Client: The target is the ribonuclease P protein component from Pseudomonadota: MPGPAADAQTGHRPQGFPIRLRLTRAADFEAVFKQGRRSADRLFTVLYRPSGFEHSRLGMTTSAKRLRTAVARNRVRRQVRESFRQGGIRDLGLDIVVLVRETAATATNADIRSSLAGHWRRLQRDMLPQS

The starting nanobody is: DVQLVESGGGLVQPGGSLRLSCAYSGSITNFEFLDWYRQAPGKERELVAGIARVDEPYADSTNYADSVKGRFTISRDSAKNTVYLQMNSLKPEDTAVYYCNAMYVYGIKLGEYWGQGTQVTVSS

Structure prediction before any mutation:
């Protein structure tokens, strides 16, 4: 049977993405843009810096030019959020901004997942202590 | 009202050098990110080199694809609104159309702009 993950959401959040995991303030976005490190490919640019919390926070910006419909925007946003939840980065203590590039509009869900997984591996390697 | 124009591409022998220029003009010139991408026939467009503005007094942050580190250098001249890619020790696998890309962030929104591309061909 599924675990009690639904109870973690009774605190007034839609499933799996509570406000504490969201990067929403303009100043927080600007800090990531100005001080963060960058991982980039053709679909996404991912910016990240330490959050000051034990958990990571996720923000997104999108290019309006190619992601013109609500359906296209919601598809890509859902894939980014799902990948963030499952990519092993939630507890790395990072503020993360995903810039959704124009090419993401025509990418398959599989391509999107593969791209984001690669970004998360890079973030993980970058933030792990070397022994 | 934002234009990016690449130049400096051409045909060159292996081991040669080229310098690409991207002149940007229009209503925005203080871009957060200025990047060079390339796309070879039958391949996906890939980041080659990027330059990001950081707060003064620090130097701009640069980033390179592993395949070009030590051979390519990205730089910019803010007075001329131009970003450059110096490409040395060119190899046949560097053959591609090279594109200039600029990103400006305003609030939580992203403006993304592309040039038309310039062909680089490395062949003996």
């Amino acid at each position: 049977m599924p675990g009690p993950a639904a109870d973690a959401q009774t605190g007034h959040r839609p499933q799996g993405f509570p406000i504490r995991l969201r990067l929403t303030r303009a100043a927080d976005f600007e800090a990531v843009f100005k001080q963060g490190r960058r991982s980039a490919d053709r679909l996404f640019t991912v910016l990240y810096r330490p959050s000051g919390f034990e958990h990571s926070r996720l923000g997104m910006t999108t290019s309006a030019k190619r992601l013109r419909t609500a359906v296209a925007r919601n598809r890509v946003r859902r894939q980014v959020r799902e990948s963030f939840r499952q990519g092993g980065i939630r507890d790395l203590g990072l503020d993360i901004v995903v810039l959704v590039r124009e090419t993401a509009a025509t990418a398959t869900n599989a391509d999107i997942r593969s791209s984001l997984a690669g970004h998360w591996r890079r973030l993980q390697r970058d933030m792990l202590p070397q022994s | 009202d934002v234009q990016l124009v690449e130049s400096g591409g051409g045909l060159v022998q292996p081991g040669g050098s080229l310098r690409l220029s991207c002149a940007y003009s229009g209503s925005i010139t203080n871009f957060e990110f200025l990047d060079w991408y390339r796309q070879a026939p039958g391949k996906e467009r890939e980041l080659v080199a990027g330059i990001a503005r950081v707060d003064e007094p620090y130097a701009d942050s640069t980033n390179y694809a592993d395949s070009v580190k030590g051979r390519f250098t990205i730089s910019r001249d803010s007075a001329k609104n131009t970003v450059y890619l110096q490409m040395n020790s060119l190899k046949p696998e560097d053959t591609a159309v090279y594109y200039c890309n600029a990103m400006y962030v305003y609030g939580i929104k992203l403006g993304e702009y592309w040039g038309q591309g310039t062909q680089v061909t490395v062949s003996s």

Consultant: The structures and effects on binding discussed here are computed predictions, plausible guesses rather than measurements.

Client: Numbering the nanobody sequentially along its chain, the first trial is Phe33Glu in CDR1. What happens?

Consultant: The binder's Phe33 rests against target Arg38, Leu47 and Leu99. The mutation is predicted to be deleterious, so the starting design remains the parent. No reliable pose emerges, but a carboxylate probably suits the two leucines poorly, even with an arginine nearby.

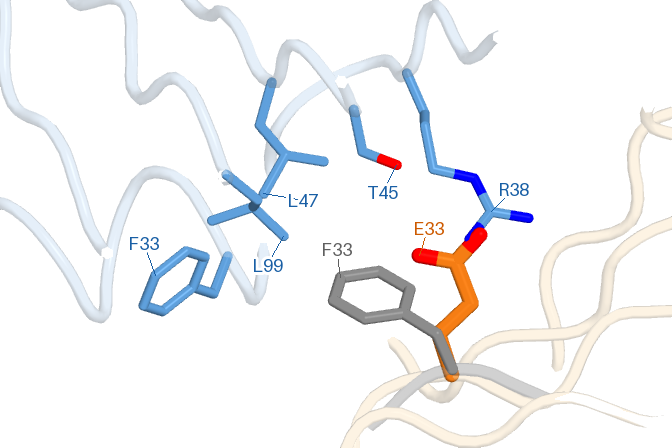
Phe33Glu overlaid on the parent's pose, with the old side chain gray, the new one orange, and target residues including Arg38, Leu47 and Leu99 blue. Each close-up shows one of several predicted models, with close polar atoms joined by dashes; the text goes by what most predictions agree on, which may be fewer bonds.

Client: What about Asp35Asn + Val54Tyr?

Consultant: Asp35 in CDR1 forms a salt bridge with target Arg38, and Val54 in CDR2 grazes target Lys34. Predicted affinity is lower, and neither mutation is kept. The variant cannot be placed with confidence. Losing the charge pair is a plausible cause, though the bulky tyrosine could also be responsible.

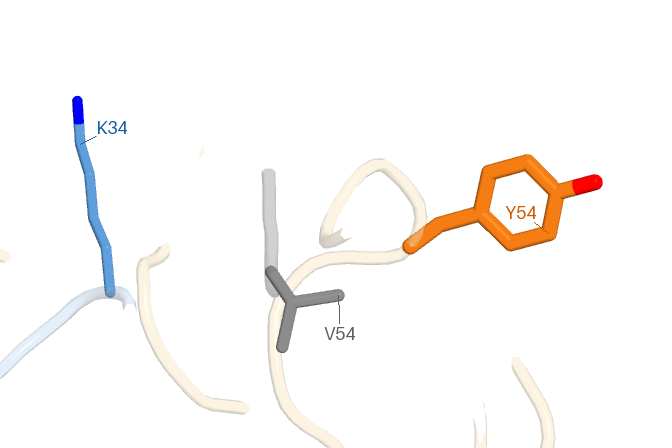
Val54Tyr overlaid on the parent's pose, beside target Lys34.

Client: How does Glu56Asn + Lys109Arg fare?

Consultant: Neither Glu56 in CDR2 nor Lys109 in CDR3 has a consistent target contact. The pair is predicted to be beneficial and gives the new parent. Asn56 still has no steady partner, and Arg109 only brushes target Thr61 and Thr62. These contacts do not explain the gain, and neither mutation can be credited alone.

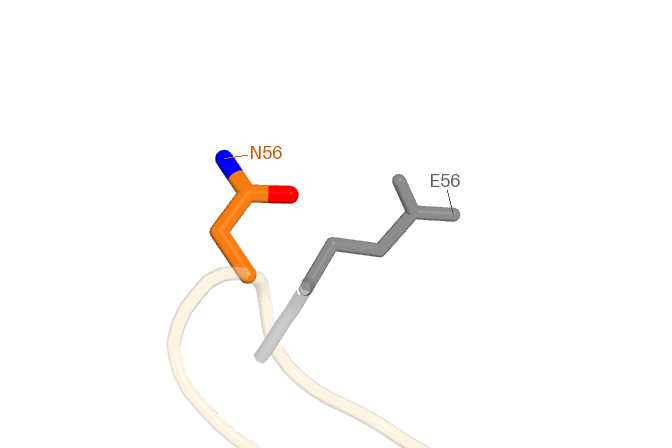
Glu56Asn, with no target residue near enough to show.

Client: And Arg109Phe?

Consultant: That replaces the arginine lightly touching target Thr61 and Thr62. The change is predicted to be neutral, so Arg109 stays. The phenylalanine finds no lasting contact, while binder Glu112 settles against target Glu102. In this parent, the side chain at 109 seems to contribute little.

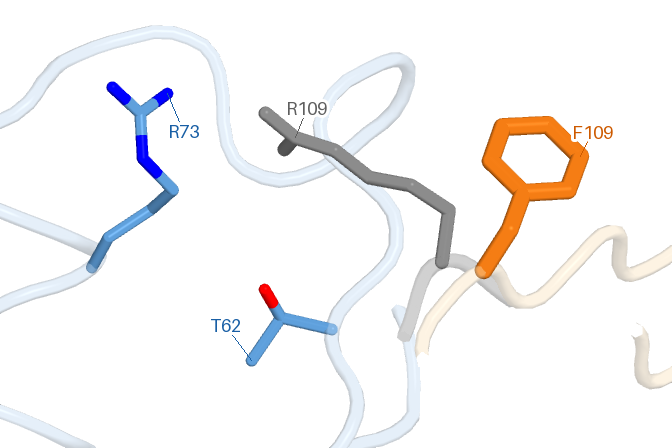
Arg109Phe with target Thr62 and Arg73.

Client: What does Phe33Trp + Gly50Leu do?

Consultant: Binder Phe33 lies on target Arg38, Leu47 and Leu99, while Gly50 in CDR2 just reaches that arginine. Predicted affinity is lower, and the parent stands. Trp33 contacts target Phe33, Arg38 and Leu47 but no longer Leu99, and Leu50 presses on Arg38. Binder Ile108 and Leu110 gain some packing, but hydrogen bonds from binder Asn63 to target Arg38 and from binder Asn101 to target Arg101 disappear. Added bulk from either mutation may disturb these polar contacts.

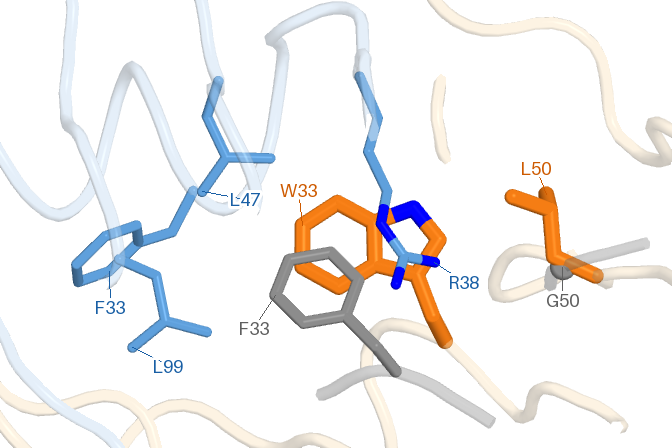
Phe33Trp + Gly50Leu with target Phe33, Arg38, Leu47 and Leu99.

Client: What comes of Gly111Tyr?

Consultant: Gly111 in CDR3 has no regular contact with the target. This mutation is predicted to be beneficial and is carried forward. The tyrosine lies against target Ala64, while binder Leu110 and Glu112 gain packing with target Arg101 and Glu102, respectively. The ring probably covers unused surface, and replacing glycine may also steady the loop.

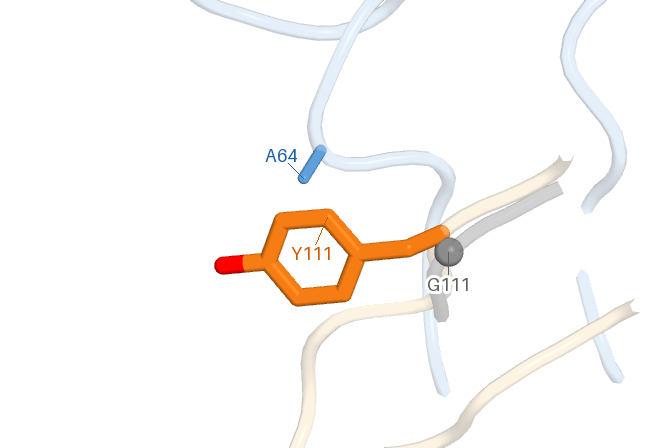
Gly111Tyr beside target Ala64.

Client: And Leu110Tyr, next door?

Consultant: Leu110 touches target Leu99 and Arg101, and its backbone hydrogen-bonds to the backbones of target Thr62 and Ala64. Predicted affinity is higher, so Tyr110 joins the parent. It sits against target Thr61, Thr62, Ser63 and Leu99, keeps the Ala64 bond, and hydrogen-bonds to the backbones of target Ser63 and Val100. Binder Ile108 also gains packing with target Ala26 and Phe29, and its backbone bond moves from target Thr62 to Thr61. Tyrosine likely suits a site offering both nonpolar surface for a ring and backbone groups for a hydroxyl.

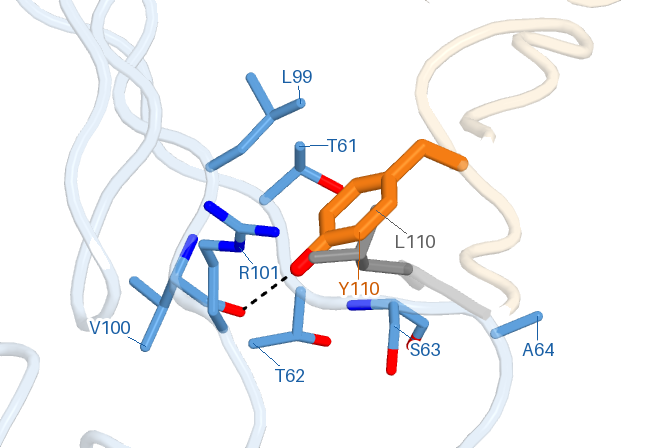
Leu110Tyr among target Thr61 to Ala64 and Leu99 to Arg101.

Client: What is the effect of Glu112Asp?

Consultant: Glu112 in CDR3 makes a salt bridge with target Arg101. Predicted affinity is about the same, and the parent keeps glutamate. Aspartate preserves the bridge and adds a backbone hydrogen bond to target Lys65. Either acid apparently reaches the arginine well enough.

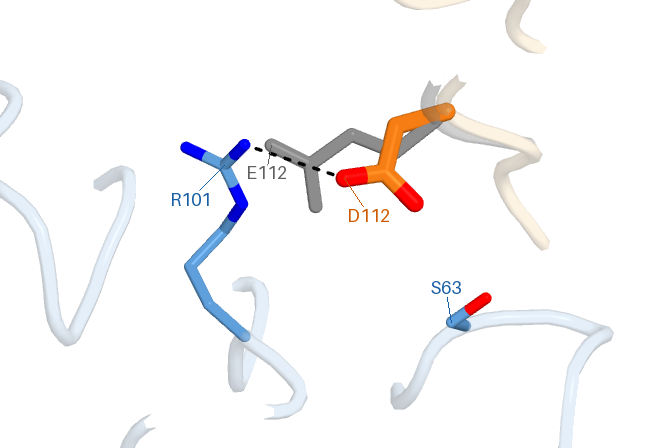
Glu112Asp with target Ser63 and Arg101.

Client: How about Ile108Asn?

Consultant: Ile108 in CDR3 nestles against Ala26 and Phe29 on a target helix, with a backbone hydrogen bond to target Thr61. The mutation is predicted to be deleterious and is dropped. Asn108 bonds backbone to backbone with target Thr62 but loses the helix contacts, and binder Tyr110 loses its bond to target Ser63. Contacts gained elsewhere do not compensate, which suggests this patch needs a hydrophobic partner.

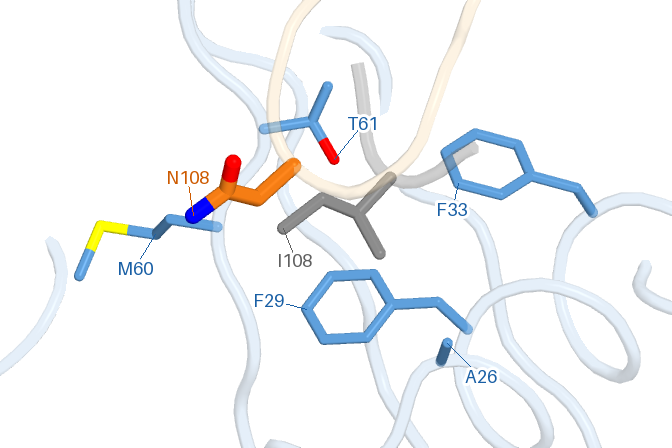
Ile108Asn with target residues including Ala26, Phe29 and Thr61.

Client: What happens with Pro57Gln?

Consultant: Pro57 in CDR2 makes only glancing contact with target Gln35. Predicted affinity is lower, so proline stays. Gln57 has no stable partner, and neighboring binder Tyr58 loses its packing against Gln35. Proline's rigidity may help hold the loop in position.

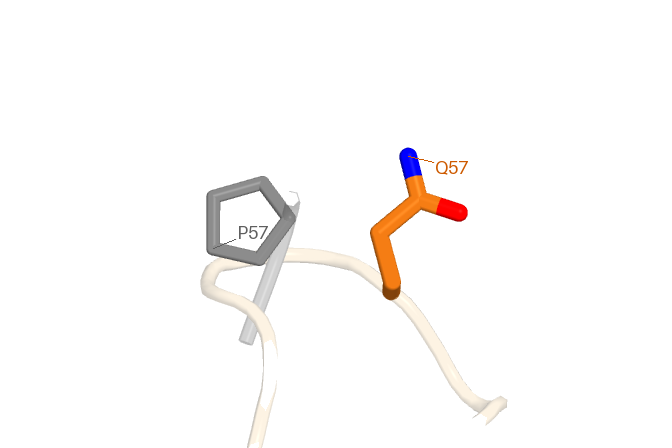
Pro57Gln, with the parent overlaid on the new pose and no target residue close enough to draw.

Client: And the trial with Asn101Asp + Arg109Asn?

Consultant: Binder Asn101 in CDR3 hydrogen-bonds to target Arg101. In this parent, Arg109 hydrogen-bonds to target Thr62 and Ser63, though it sits near the like charge of target Arg66. Together the mutations are predicted to be deleterious, and both are discarded. Asp101 forms a salt bridge with Arg101, while Asn109 merely skims target Thr61. The lost hydrogen bonds may outweigh the new bridge, or the aspartate may be costly to bury. Since Arg109Phe is predicted to be neutral in an earlier parent, position 109 cannot simply take the blame.

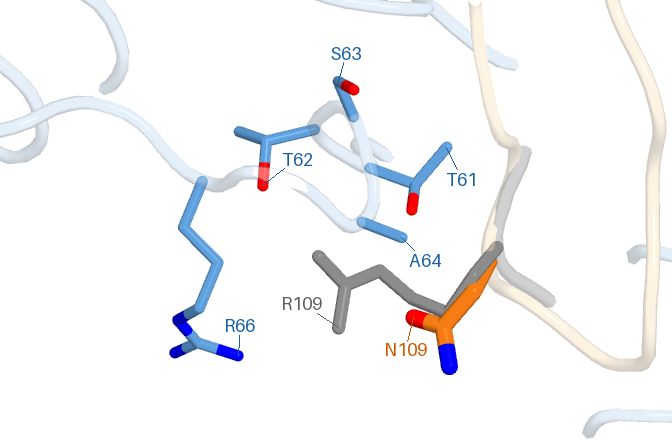
Arg109Asn with target Thr61 to Ala64 and Arg66.

Client: What does Tyr110Gly do?

Consultant: Tyr110 lies along target Thr61 to Ser63 and Leu99, bonding to the target backbone at Ser63, Ala64 and Val100. Predicted affinity is much lower, and tyrosine is retained. Glycine offers only a backbone hydrogen bond to target Thr61. Taken with the leucine comparison, this suggests that filling the site and satisfying its polar groups anchors CDR3.

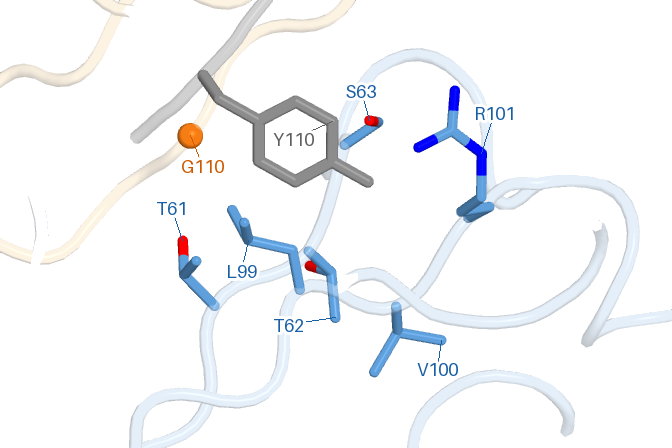
Tyr110Gly with target Thr61 to Ser63 and Leu99 to Arg101.

Client: How does Gly107Gln compare with the parent?

Consultant: Gly107 in CDR3 is in faint contact with target Glu30 and Phe33. The mutation is predicted to be neutral and is not adopted. Glutamine only grazes target Phe29 and Phe33, so there seems to be room for a side chain but little for this one to grip.

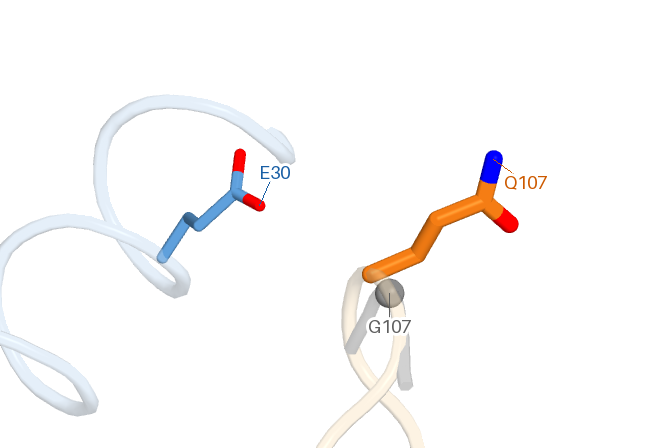
Gly107Gln near target Glu30.

Client: What about Asn101Ile?

Consultant: Binder Asn101 supplies that hydrogen bond to target Arg101. The mutation is predicted to be strongly deleterious, so asparagine remains. Isoleucine makes no consistent contact, the pose shifts, and framework Glu44 loses its packing against target Arg42. A branched, nonpolar side chain cannot replace the hydrogen bond and probably fits badly beside the charged arginine.

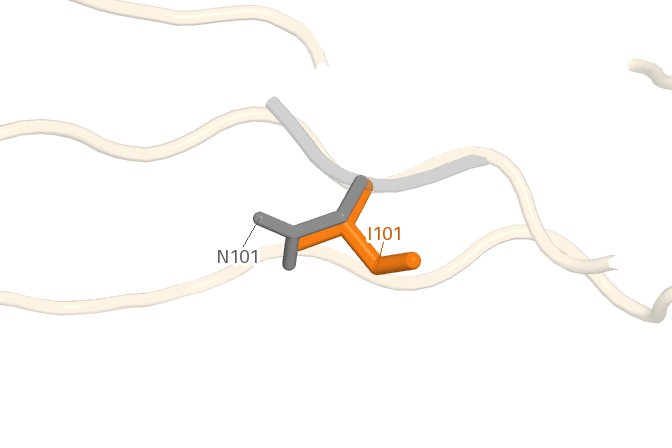
Asn101Ile, with the parent overlaid on the new pose and no target residue within drawing range.

Client: And Val105Leu?

Consultant: Val105 in CDR3 leans on the target's Phe33. The mutation is predicted to be beneficial and is kept. Leucine retains that contact, while binder Asp60 gains a salt bridge with target Arg37 and binder Tyr113 meets target Lys65. Binder Asn63 also bonds to target Arg38, though that appears in several discarded variants too. The longer side chain may fit the aromatic ring better and subtly reseat the binder.

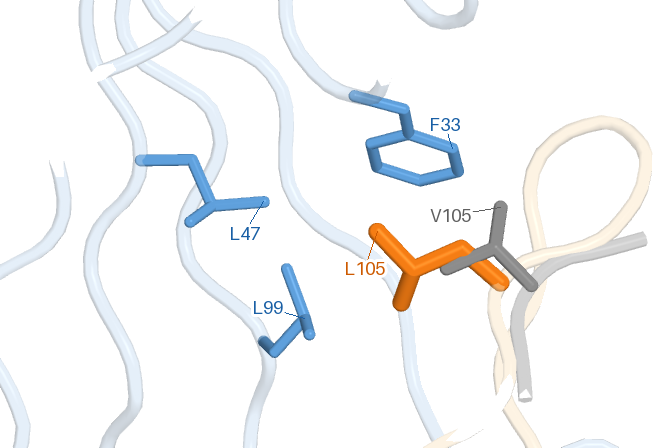
Val105Leu with target Phe33, Leu47 and Leu99.

Client: Which design is best overall?

Consultant: The one carrying Glu56Asn + Val105Leu + Lys109Arg + Leu110Tyr + Gly111Tyr. Its predicted affinity is far higher than the starting design's, and its interface is modelled with confidence.

Its sequence is: DVQLVESGGGLVQPGGSLRLSCAYSGSITNFEFLDWYRQAPGKERELVAGIARVDNPYADSTNYADSVKGRFTISRDSAKNTVYLQMNSLKPEDTAVYYCNAMYLYGIRYYEYWGQGTQVTVSS

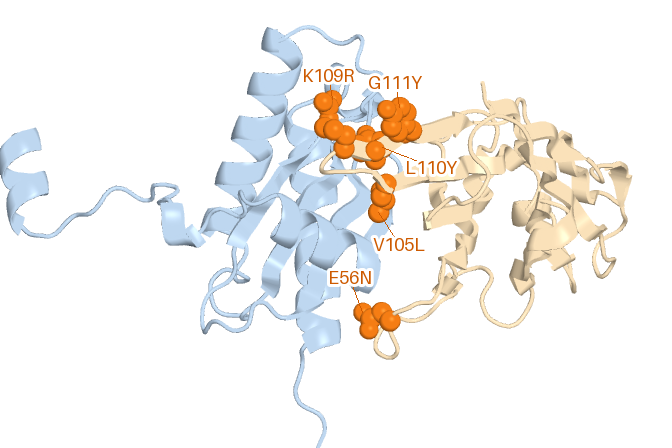
The final complex, with the target pale blue, the binder pale orange and the mutated side chains as orange spheres.

Client: So what does this target want from a binder?

Consultant: The predictions favor a CDR3 that combines hydrophobic packing with bonds to the target backbone. That means tyrosine at binder position 110 between target Thr61 to Ala64 and Leu99, another tyrosine at 111 over target Ala64, and aliphatic Leu105 and Ile108 against the target helix bearing Ala26, Phe29 and Phe33. In CDR1, they favor phenylalanine at 33 against target Arg38 and Leu47.

They also favor polar partners for the target's arginines. Binder Asn101, Tyr37 and an acid at 112 meet Arg101, binder Asp35 and Asn63 meet Arg38, and framework Glu44 and Asp60 pair with Arg42 and Arg37, although only 101 and 112 among these are varied alone. Binder position 107 appears tolerant, and Pro57 is worth keeping.

The predictions argue against stripping the side chain from binder position 110, putting a hydrophobic residue at 101, or making 33 acidic or 108 polar. Less certainly, because the mutations come in pairs, they disfavor neutralizing Asp35 or adding bulk at 33 and 50.